# Charge and packing at an antibody interface with CdiI

A surface that mixes charged groups with exposed hydrocarbon poses a double problem: a binder must cover the nonpolar patches without stripping water from charges it cannot pair. The site considered here, on the immunity protein CdiI of *Burkholderia pseudomallei*, is such a surface, and the binder is an antibody Fv. All structures and outcomes below are computational predictions, untested by experiment.

Target sequence: MNIDLQRRYDSSDDFFSLGGSVVMKLSADAAIAVCERAGQHGLVVARIEGGIWHFPGFEARLDCIWDGIDPPVDVGVAEQNNLAAAEFVRSESQEHDVFVVTAPEITGW

Starting Fv: VH: QITLKESGPTLVKPTQTLTLTCTFSGFSLATGGRGFSWIRQPPGKALEWLALIFHAGTIQNNPSLKSRLTVTKDTSKNQVVLTMTNMDPVDTATYYCARDDSSKGAFYWGQGTLVTVSS VL: DIQMTQSPSSLSTSVGDRVTITCRASQGVRNNVAWYQQKPGKAPKLLIYEATNLESGVASRFSGSGSGTDFTFTISSLQPEDVATYFCQQLLYYPLTFGQGTKLEIK

Structure prediction before any mutation:
């Protein structure tokens, strides 16, 4: 059950079921859903690295980086942070169509 | 405080492979997100960007050097490693590692290490 | 590749003078420009990011302006410790590229 490194995933369910943090390339819609649902899964979004999808490759862009708060954090802080992460992906989705999300557990790395 | 230190040989013969290591302190690659670049500066000349490795391991290379460069990250040793094949005297330069800082889109640099390529 | 053309290549002026260095990109790079100071034998130090933002801990006499293709770096009142080479860098398109540098000296 391996993540396909040449695939852009369109489902946040795949992110949570396969452990997509750091490695999974997501569409904008999937990345937004991951950020919004991360708190339900006990996760905080620590970083987003986005760019332009050129199957089978990915051009990561320095103008599409977002850094969130590092764990440990409380649930309320994580929820606020993860909503800001989702808003970042929304604002970038006009120019960028692939995102990699780093989402450690709220309790610590 | 995050610090970066380049290490490796100071003298390399033509055709040999250069391996440079950037070691971090004040930060763990295993726990925090950072991207890193390698940049070089030949004596008295302009800076040249070589490669970037993102926190997620995505790599961007200078196309002019792509076939000669490998960049890897070793989280257990808190290191980023540059390998550059088929060294030539024109590759003599000070080699820097640098980290990104969030949404600033800018670099913070290590002190650099001079690599001389000669017989 | 985006060329970053810096002007002047060298400059000699007096303490207290206003210093202006320009950087022109061969294509638009939005605000994705950084300015660095490099003293002899030292690594570059970040001064300005995103064309106009002063880095934390950097003296307020340093400033940056511009967007698109034309960028300006200014030292409002030159100090002796500002003797260095200054570089612009664009960080929007690969390969990332630097200006050739401006060597600043004091008379």
């Amino acid at each position: 059950m391996n993540i396909d490194l040449q695939r852009r995933y369109d489902s946040s369910d795949d992110f949570f079921s396969l452990g997509g943090s750091v490695v999974m390339k997501l569409s904008a819609d999937a990345a937004i859903a991951v950020c919004e649902r991360a708190g339900q899964h006990g996760l905080v979004v620590a970083r987003i690295e986005g760019g332009i999808w050129h199957f089978p490759g990915f051009e990561a862009r320095l103008d599409c980086i977002w850094d969130g708060i590092d764990p440990p954090v409380d649930v309320g802080v994580a929820e606020q942070n993860n909503l800001a992460a989702a808003e970042f992906v929304r604002s970038e989705s006009q120019e960028h169509d692939v995102f990699v999300v780093t989402a450690p557990e709220i309790t610590g790395w | 405080q995050i610090t970066l230190k380049e290490s490796g040989p100071t003298l390399v013969k033509p055709t040999q492979t250069l391996t440079l290591t950037c070691t971090f302190s004040g930060f763990s690659l295993a726990t925090g997100g950072r991207g890193f670049s390698w940049i070089r500066q030949p004596p008295g000349k302009a800076l040249e960007w070589l490669a970037l490795i993102f926190h997620a391991g995505t790599i961007q290379n200078n196309p002019s050097l792509k076939s000669r460069l490998t960049v890897t990250k070793d989280t257990s040793k808190n290191q980023v490693v540059l390998t550059m094949t088929n060294m030539d005297p024109v590759d003599t330069a000070t080699y820097y590692c640098a980290r990104d800082d969030s949404s600033k889109g800018a670099f913070y640099w290590g002190q650099g290490t001079l690599v001389t390529v000669s017989s | 590749d985006i060329q970053m053309t810096q002007s002047p290549s060298s400059l000699s002026t007096s303490v207290g003078d206003r210093v202006t260095i320009t950087c022109r990109a061969s294509q638009g790079v939005r605000n994705n420009v950084a300015w660095y100071q490099q003293k002899p034998g030292k690594a570059p130090k970040l001064l300005i990011y995103e064309a106009t933002n002063l880095e934390s801990g950097v003296a307020s006499r340093f400033s940056g302006s511009g967007s698109g293709t034309d960028f300006t770096f200014t030292i409002s009142s030159l100090q002796p410790e500002d003797v260095a080479t200054y570089f612009c860098q664009q960080l929007l398109y690969y390969p990332l590229t630097f200006g050739q540098g401006t060597k600043l000296e004091i008379k």

Residues are numbered sequentially along each chain, not by an antibody scheme. In the starting model, heavy-chain L52 and F54 and light-chain L91 and L96 gather around target L62, a loop residue. Heavy-chain D100 forms a salt bridge with target R47 on a strand, while light-chain R30 pairs with target D63 and E95. Each round is compared with the current lead, initially this design.

## Round 1. Heavy-chain G33K/F36P

Heavy-chain G33K/F36P is expected to leave the complex about as stable as before. In CDR-H1, K33 replaces a marginal glycine contact with a salt bridge to target D70 and hydrogen bonds to R47 and the G68 backbone. Position 36 has no persistent target contact either way. Heavy-chain D100 loses its bridge to target R47, which may offset the gains. The pair is not kept.

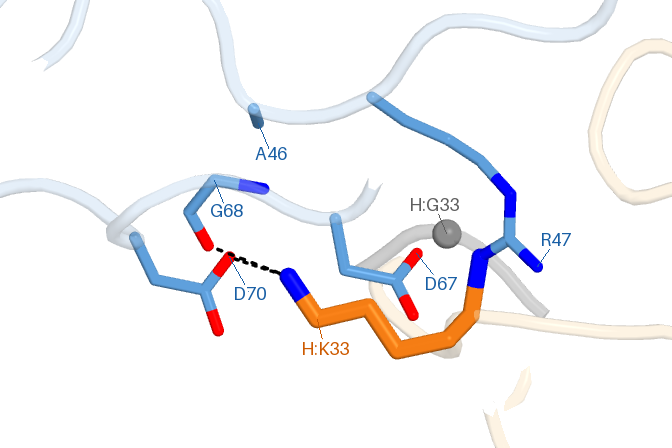
Heavy-chain G33K near target R47, G68 and D70, with the old side chain gray, the new one orange and target residues blue. Each close-up shows one of several predicted models, with close polar atoms joined by dashes; the text follows the consensus of the predictions, so the two can differ.

## Round 2. Heavy-chain R34A

Applied to the current lead, heavy-chain R34A is predicted to be neutral for binding. Arginine and alanine both merely graze target R47, suggesting that the long cationic side chain contributes little at this CDR-H1 position. The lead is unchanged.

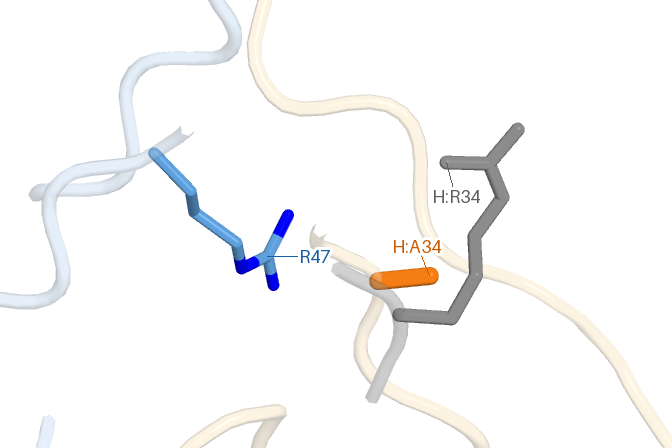
Heavy-chain R34A beside target R47.

## Round 3. Heavy-chain H55K/light-chain Y94K

With heavy-chain H55K/light-chain Y94K, the Fv is predicted to bind far less strongly. In the lead, H55 rests against target R47 and T102, while Y94 covers target E59 and A60 and hydrogen-bonds to the A60 backbone. The mutant cannot be placed reliably, so its contacts are unknown. Loss of ring packing and repulsion from R47 are plausible causes, but neither mutation can be blamed alone. Both are discarded.

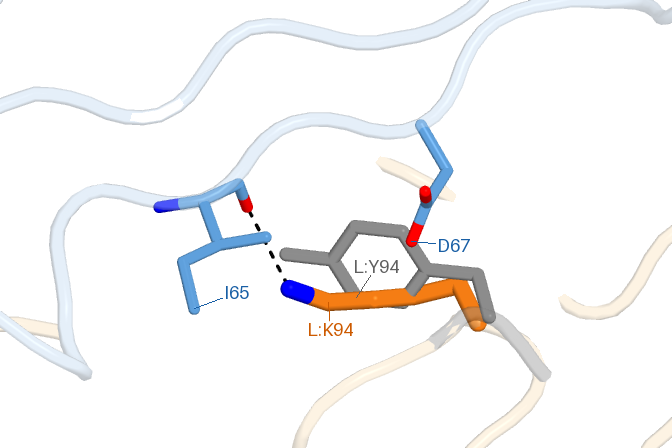
Light-chain Y94K with target I65 and D67, the old binder superimposed on the new pose.

## Round 4. Heavy-chain G32L

Heavy-chain G32L is expected to make little difference to the complex. The CDR-H1 glycine only brushes target W109, and leucine finds no lasting partner for its added hydrocarbon. Elsewhere, heavy-chain R34 gains a salt bridge to target D67 as light-chain R30 loses its bridge to D63. Glycine stays.

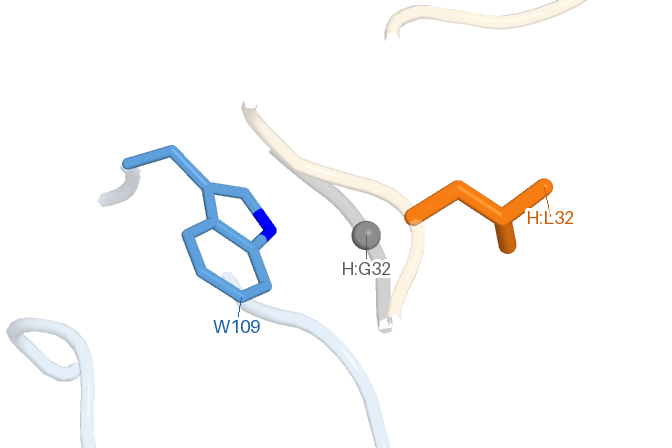
Heavy-chain G32L beside target W109.

## Round 5. Heavy-chain R34S

Heavy-chain R34S is predicted to be neutral for binding and is not adopted. Serine remains at the fringe of target R47, as arginine and alanine do. Similar results for charged, nonpolar and polar residues suggest a tolerant position.

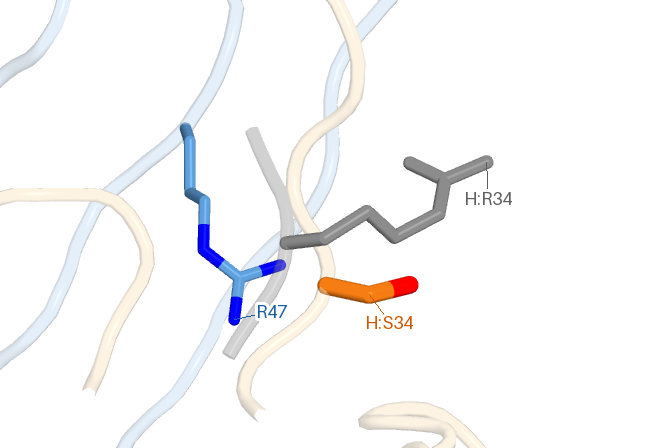
Heavy-chain R34S beside target R47.

## Round 6. Heavy-chain Q60E

If the lead receives heavy-chain Q60E, its modelled binding weakens. In CDR-H2, glutamine sits loosely by target F58, E59 and A60, whereas glutamate lies against E59 and hydrogen-bonds to the A60 backbone. However, heavy-chain D100 and light-chain R30 lose their bridges to target R47 and D63, respectively, perhaps outweighing the local gain. The mutation is dropped.

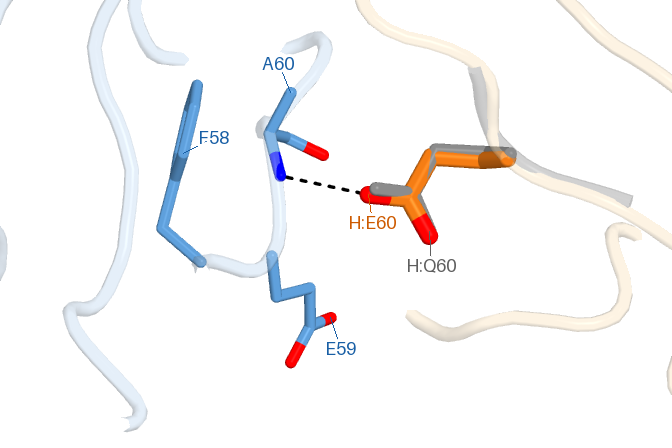
Heavy-chain Q60E alongside target F58, E59 and A60.

## Round 7. Heavy-chain Q60M

Heavy-chain Q60M is expected to weaken the complex. Methionine also meets target E59 but is uncharged, so repulsion cannot explain both results at this position. The cost may again lie elsewhere: heavy-chain F54, H55 and S102 lose contacts with target I65, R47 and D67, respectively. The starting design remains the lead.

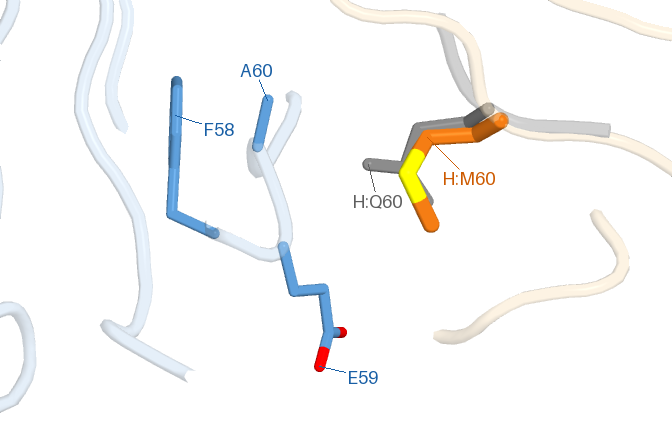
Heavy-chain Q60M alongside target F58, E59 and A60.

## Round 8. Heavy-chain G33K/G35D

Applied to the lead, heavy-chain G33K/G35D is predicted to benefit binding. Both CDR-H1 glycines scarcely reach the target. K33 now extends along target A46 and R47, hydrogen-bonds to the A46 and G68 backbones and pairs with D70. D35 takes over the bridge to target R47 from heavy-chain D100, though it sits close to the like-charged target E49. Heavy-chain H55 loses its contacts with target E49 and T102.

Unlike in round 1, R47 keeps an acidic partner, which may explain the difference, although the second mutation also lies at a different position. The double mutant becomes the current lead.

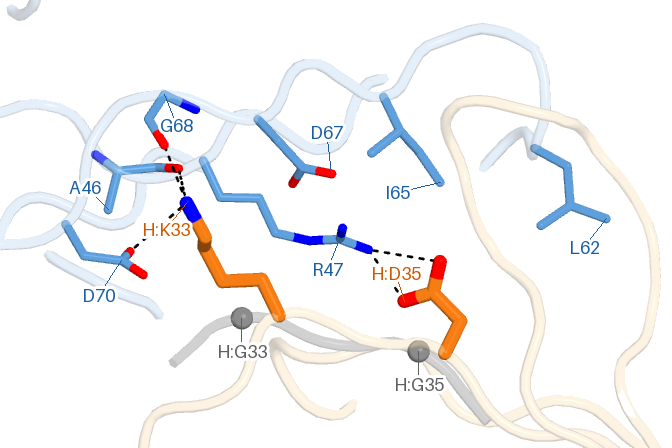
Heavy-chain G33K/G35D among target residues including A46, R47, G68 and D70.

## Round 9. Heavy-chain H55Y/T58Y

Carrying heavy-chain H55Y/T58Y, the Fv is predicted to bind about as strongly as the lead. In CDR-H2, Y55 keeps contact with target R47 and adds T102, while Y58 keeps target F58 and exchanges A60 for K25 and V100. Heavy-chain F54 loses its packing against target E49. The larger rings together bring no evident net gain, and neither is retained.

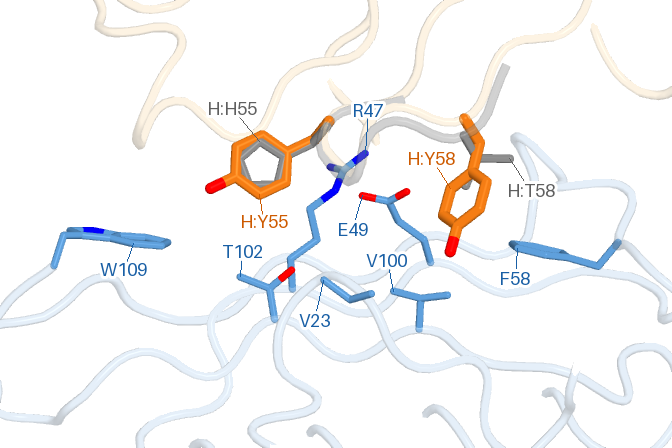
Heavy-chain H55Y/T58Y with target residues including R47, F58, V100 and T102.

## Round 10. Heavy-chain D100F

Heavy-chain D100F is expected to strengthen the complex. No longer paired with target R47, this CDR-H3 aspartate makes only glancing contact with L62. Phenylalanine lies against both target L62 and I65, and heavy-chain Q60 gains a hydrogen bond to the target F58 backbone. Replacing a carboxylate with a ring beside aliphatic side chains probably buries more nonpolar surface at a lower desolvation cost. F100 joins the lead.

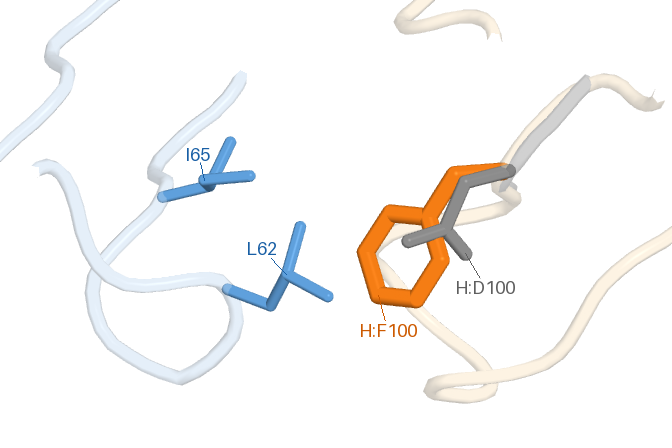
Heavy-chain D100F beside target L62 and I65.

## Round 11. Heavy-chain Q60E

In the current lead, heavy-chain Q60E is predicted to be neutral for binding. The residue's hydrogen bond moves from the backbone of target F58 to that of A60, and heavy-chain K33 gains a bridge to target D67. The penalty of round 6 does not recur, suggesting that it depends on the surrounding sequence. Glutamine stays.

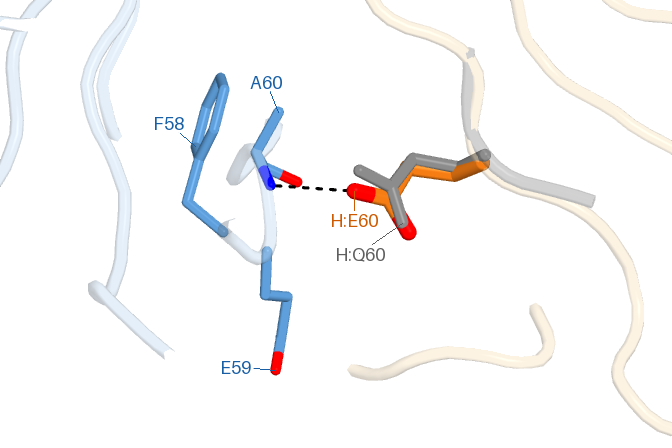
Heavy-chain Q60E near target F58, E59 and A60.

## Round 12. Heavy-chain A56Y

If heavy-chain A56Y is introduced, the Fv is expected to bind less strongly. The backbone of this CDR-H2 alanine hydrogen-bonds to target E49. Tyrosine reaches target V22, R47 and T102 but gives up that bond, while heavy-chain T31, H55 and T58 lose contact with target W109, R47 and A60, respectively. The ring seems too bulky to fit without displacing its neighbours, and it is rejected.

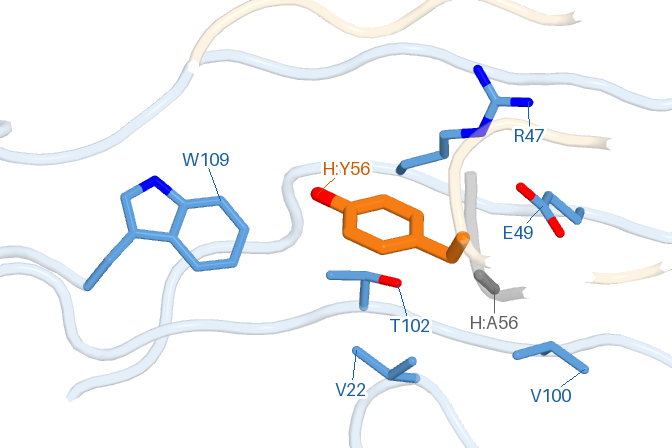
Heavy-chain A56Y among target residues including V22, R47, E49 and T102.

## Round 13. Heavy-chain Q60I

Heavy-chain Q60I is expected to leave the strength of the complex essentially unchanged. The nonpolar isoleucine cannot maintain glutamine's hydrogen bond to the target F58 backbone and leans on E59 instead. The exchange appears roughly even and is not carried forward.

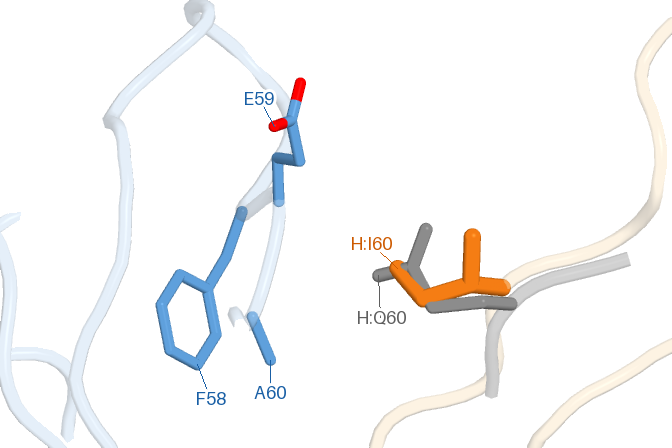
Heavy-chain Q60I near target F58, E59 and A60.

## Round 14. Heavy-chain K33G/light-chain R30K

Applied together, heavy-chain K33G/light-chain R30K are predicted to be neutral for binding. Glycine gives up the lysine's contacts with target A46, R47, G68 and D70. In CDR-L1, K30 keeps the bridge to target E95 but not to D63. The contacts do not explain why these losses cost so little. With round 1, the result hints that heavy-chain D35 matters more than K33, though neither is tested alone. The lead stands.

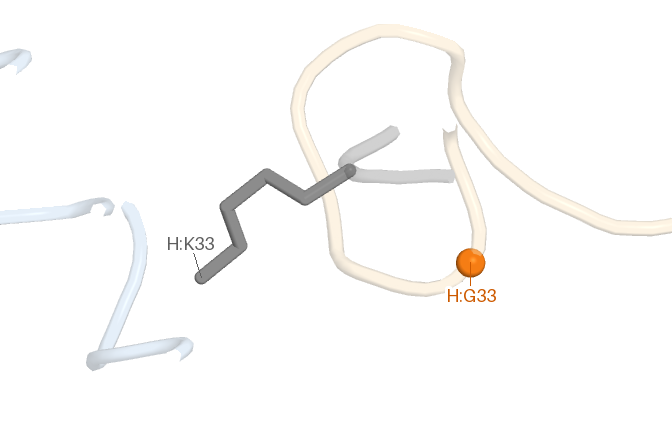
Heavy-chain K33G, with the old binder superimposed on the new pose and no target residue near enough to draw.

## Round 15. Heavy-chain F100Y/light-chain E55D

With heavy-chain F100Y/light-chain E55D, modelled binding is about as strong as before. Tyrosine preserves the packing against target L62 and I65 and adds a hydrogen bond to the L62 backbone, which may only repay the cost of desolvating its hydroxyl. Light-chain position 55, in CDR-L2, has no consistent target contact with either acid. Neither mutation is kept.

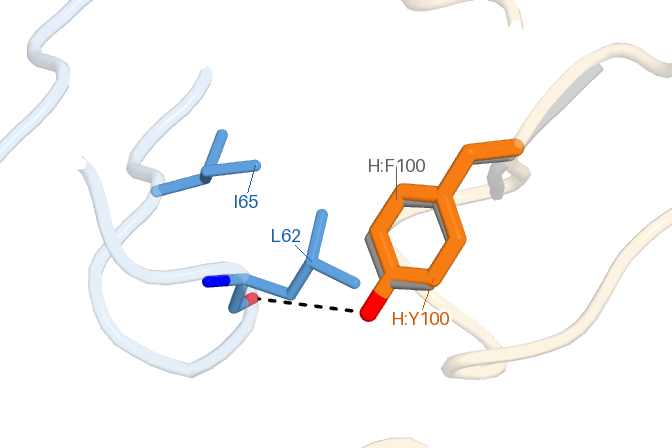
Heavy-chain F100Y beside target L62 and I65.

## Round 16. Heavy-chain A56V

Heavy-chain A56V is expected neither to strengthen nor to weaken the complex. Unlike tyrosine, valine preserves the backbone hydrogen bond to target E49, and it adds packing against V22, E49 and V100. Heavy-chain T31, F54 and Q60 each give up some contact, possibly cancelling the gain. A modest increase in size thus seems tolerable, but alanine remains.

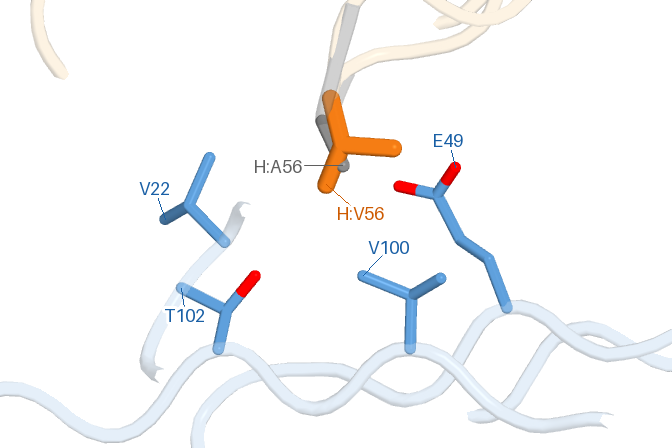
Heavy-chain A56V with target V22, E49, V100 and T102.

## Round 17. Light-chain L92K

Light-chain L92K is predicted to have a neutral effect on binding. The CDR-L3 leucine touches target D63, whereas lysine forms salt bridges with D63 and E95. It also approaches the positive target R61, and light-chain R30 loses its own bridge to D63. The added charge appears largely to compete for partners already engaged, and it is not adopted.

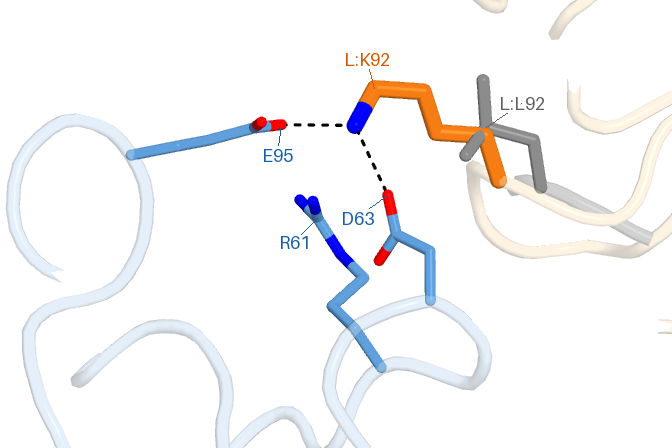
Light-chain L92K near target R61, D63 and E95.

## Round 18. Heavy-chain H55F

If the lead receives heavy-chain H55F, it is predicted to bind slightly more strongly. Histidine here contacts only target R47, while phenylalanine also reaches T102 and W109. A nonpolar ring plausibly suits this patch of arginine stem, threonine methyl and indole. The tyrosine of round 9 lacks the W109 contact, although its companion mutation clouds the comparison. F55 is kept.

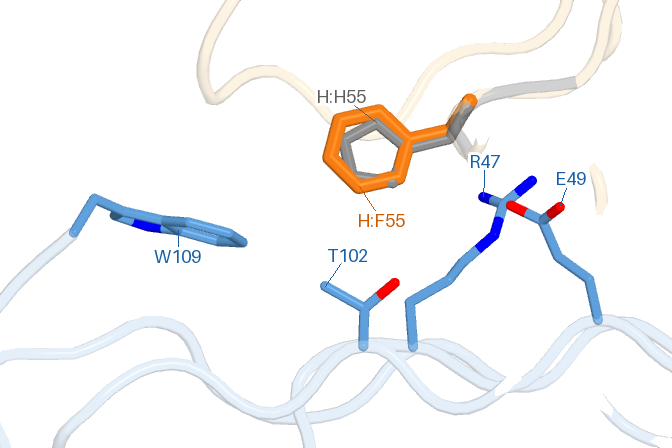
Heavy-chain H55F with target R47, E49, T102 and W109.

## The final design and what the site favors

The best design of the series carries heavy-chain G33K/G35D/H55F/D100F with an unchanged light chain. Its interface is modelled with confidence, and its predicted binding is far better than that of the start.

Final Fv: VH: QITLKESGPTLVKPTQTLTLTCTFSGFSLATGKRDFSWIRQPPGKALEWLALIFFAGTIQNNPSLKSRLTVTKDTSKNQVVLTMTNMDPVDTATYYCARFDSSKGAFYWGQGTLVTVSS VL: DIQMTQSPSSLSTSVGDRVTITCRASQGVRNNVAWYQQKPGKAPKLLIYEATNLESGVASRFSGSGSGTDFTFTISSLQPEDVATYFCQQLLYYPLTFGQGTKLEIK

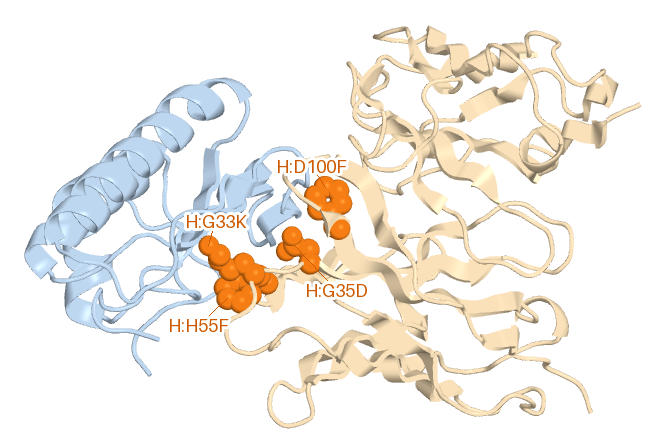
The whole final complex, with the target pale blue, the binder pale orange and side chains that differ from the start as orange spheres.

The predictions favor a hydrophobic centre over target L62 and I65, built from heavy-chain L52 and F54, light-chain L96, and phenylalanine or tyrosine at heavy-chain 100. Beside it, they favor giving target R47 both an acidic partner, heavy-chain D35, and a ring to lie against, with phenylalanine slightly preferred to histidine at heavy-chain 55. Light-chain Y94 covers target E59 and A60. Heavy-chain K33 and light-chain R30 complement the surrounding acids, although their exact contacts appear dispensable.

Heavy-chain 56 is best kept small, as alanine or valine, with its backbone bonded to target E49. Heavy-chain 32 and 34 tolerate the replacements tried, and none improves on glutamine at heavy-chain 60. The predictions argue against a bulky ring at heavy-chain 56, an unpaired acid beside target L62, and the joint replacement of the rings at heavy-chain 55 and light-chain 94 by lysine.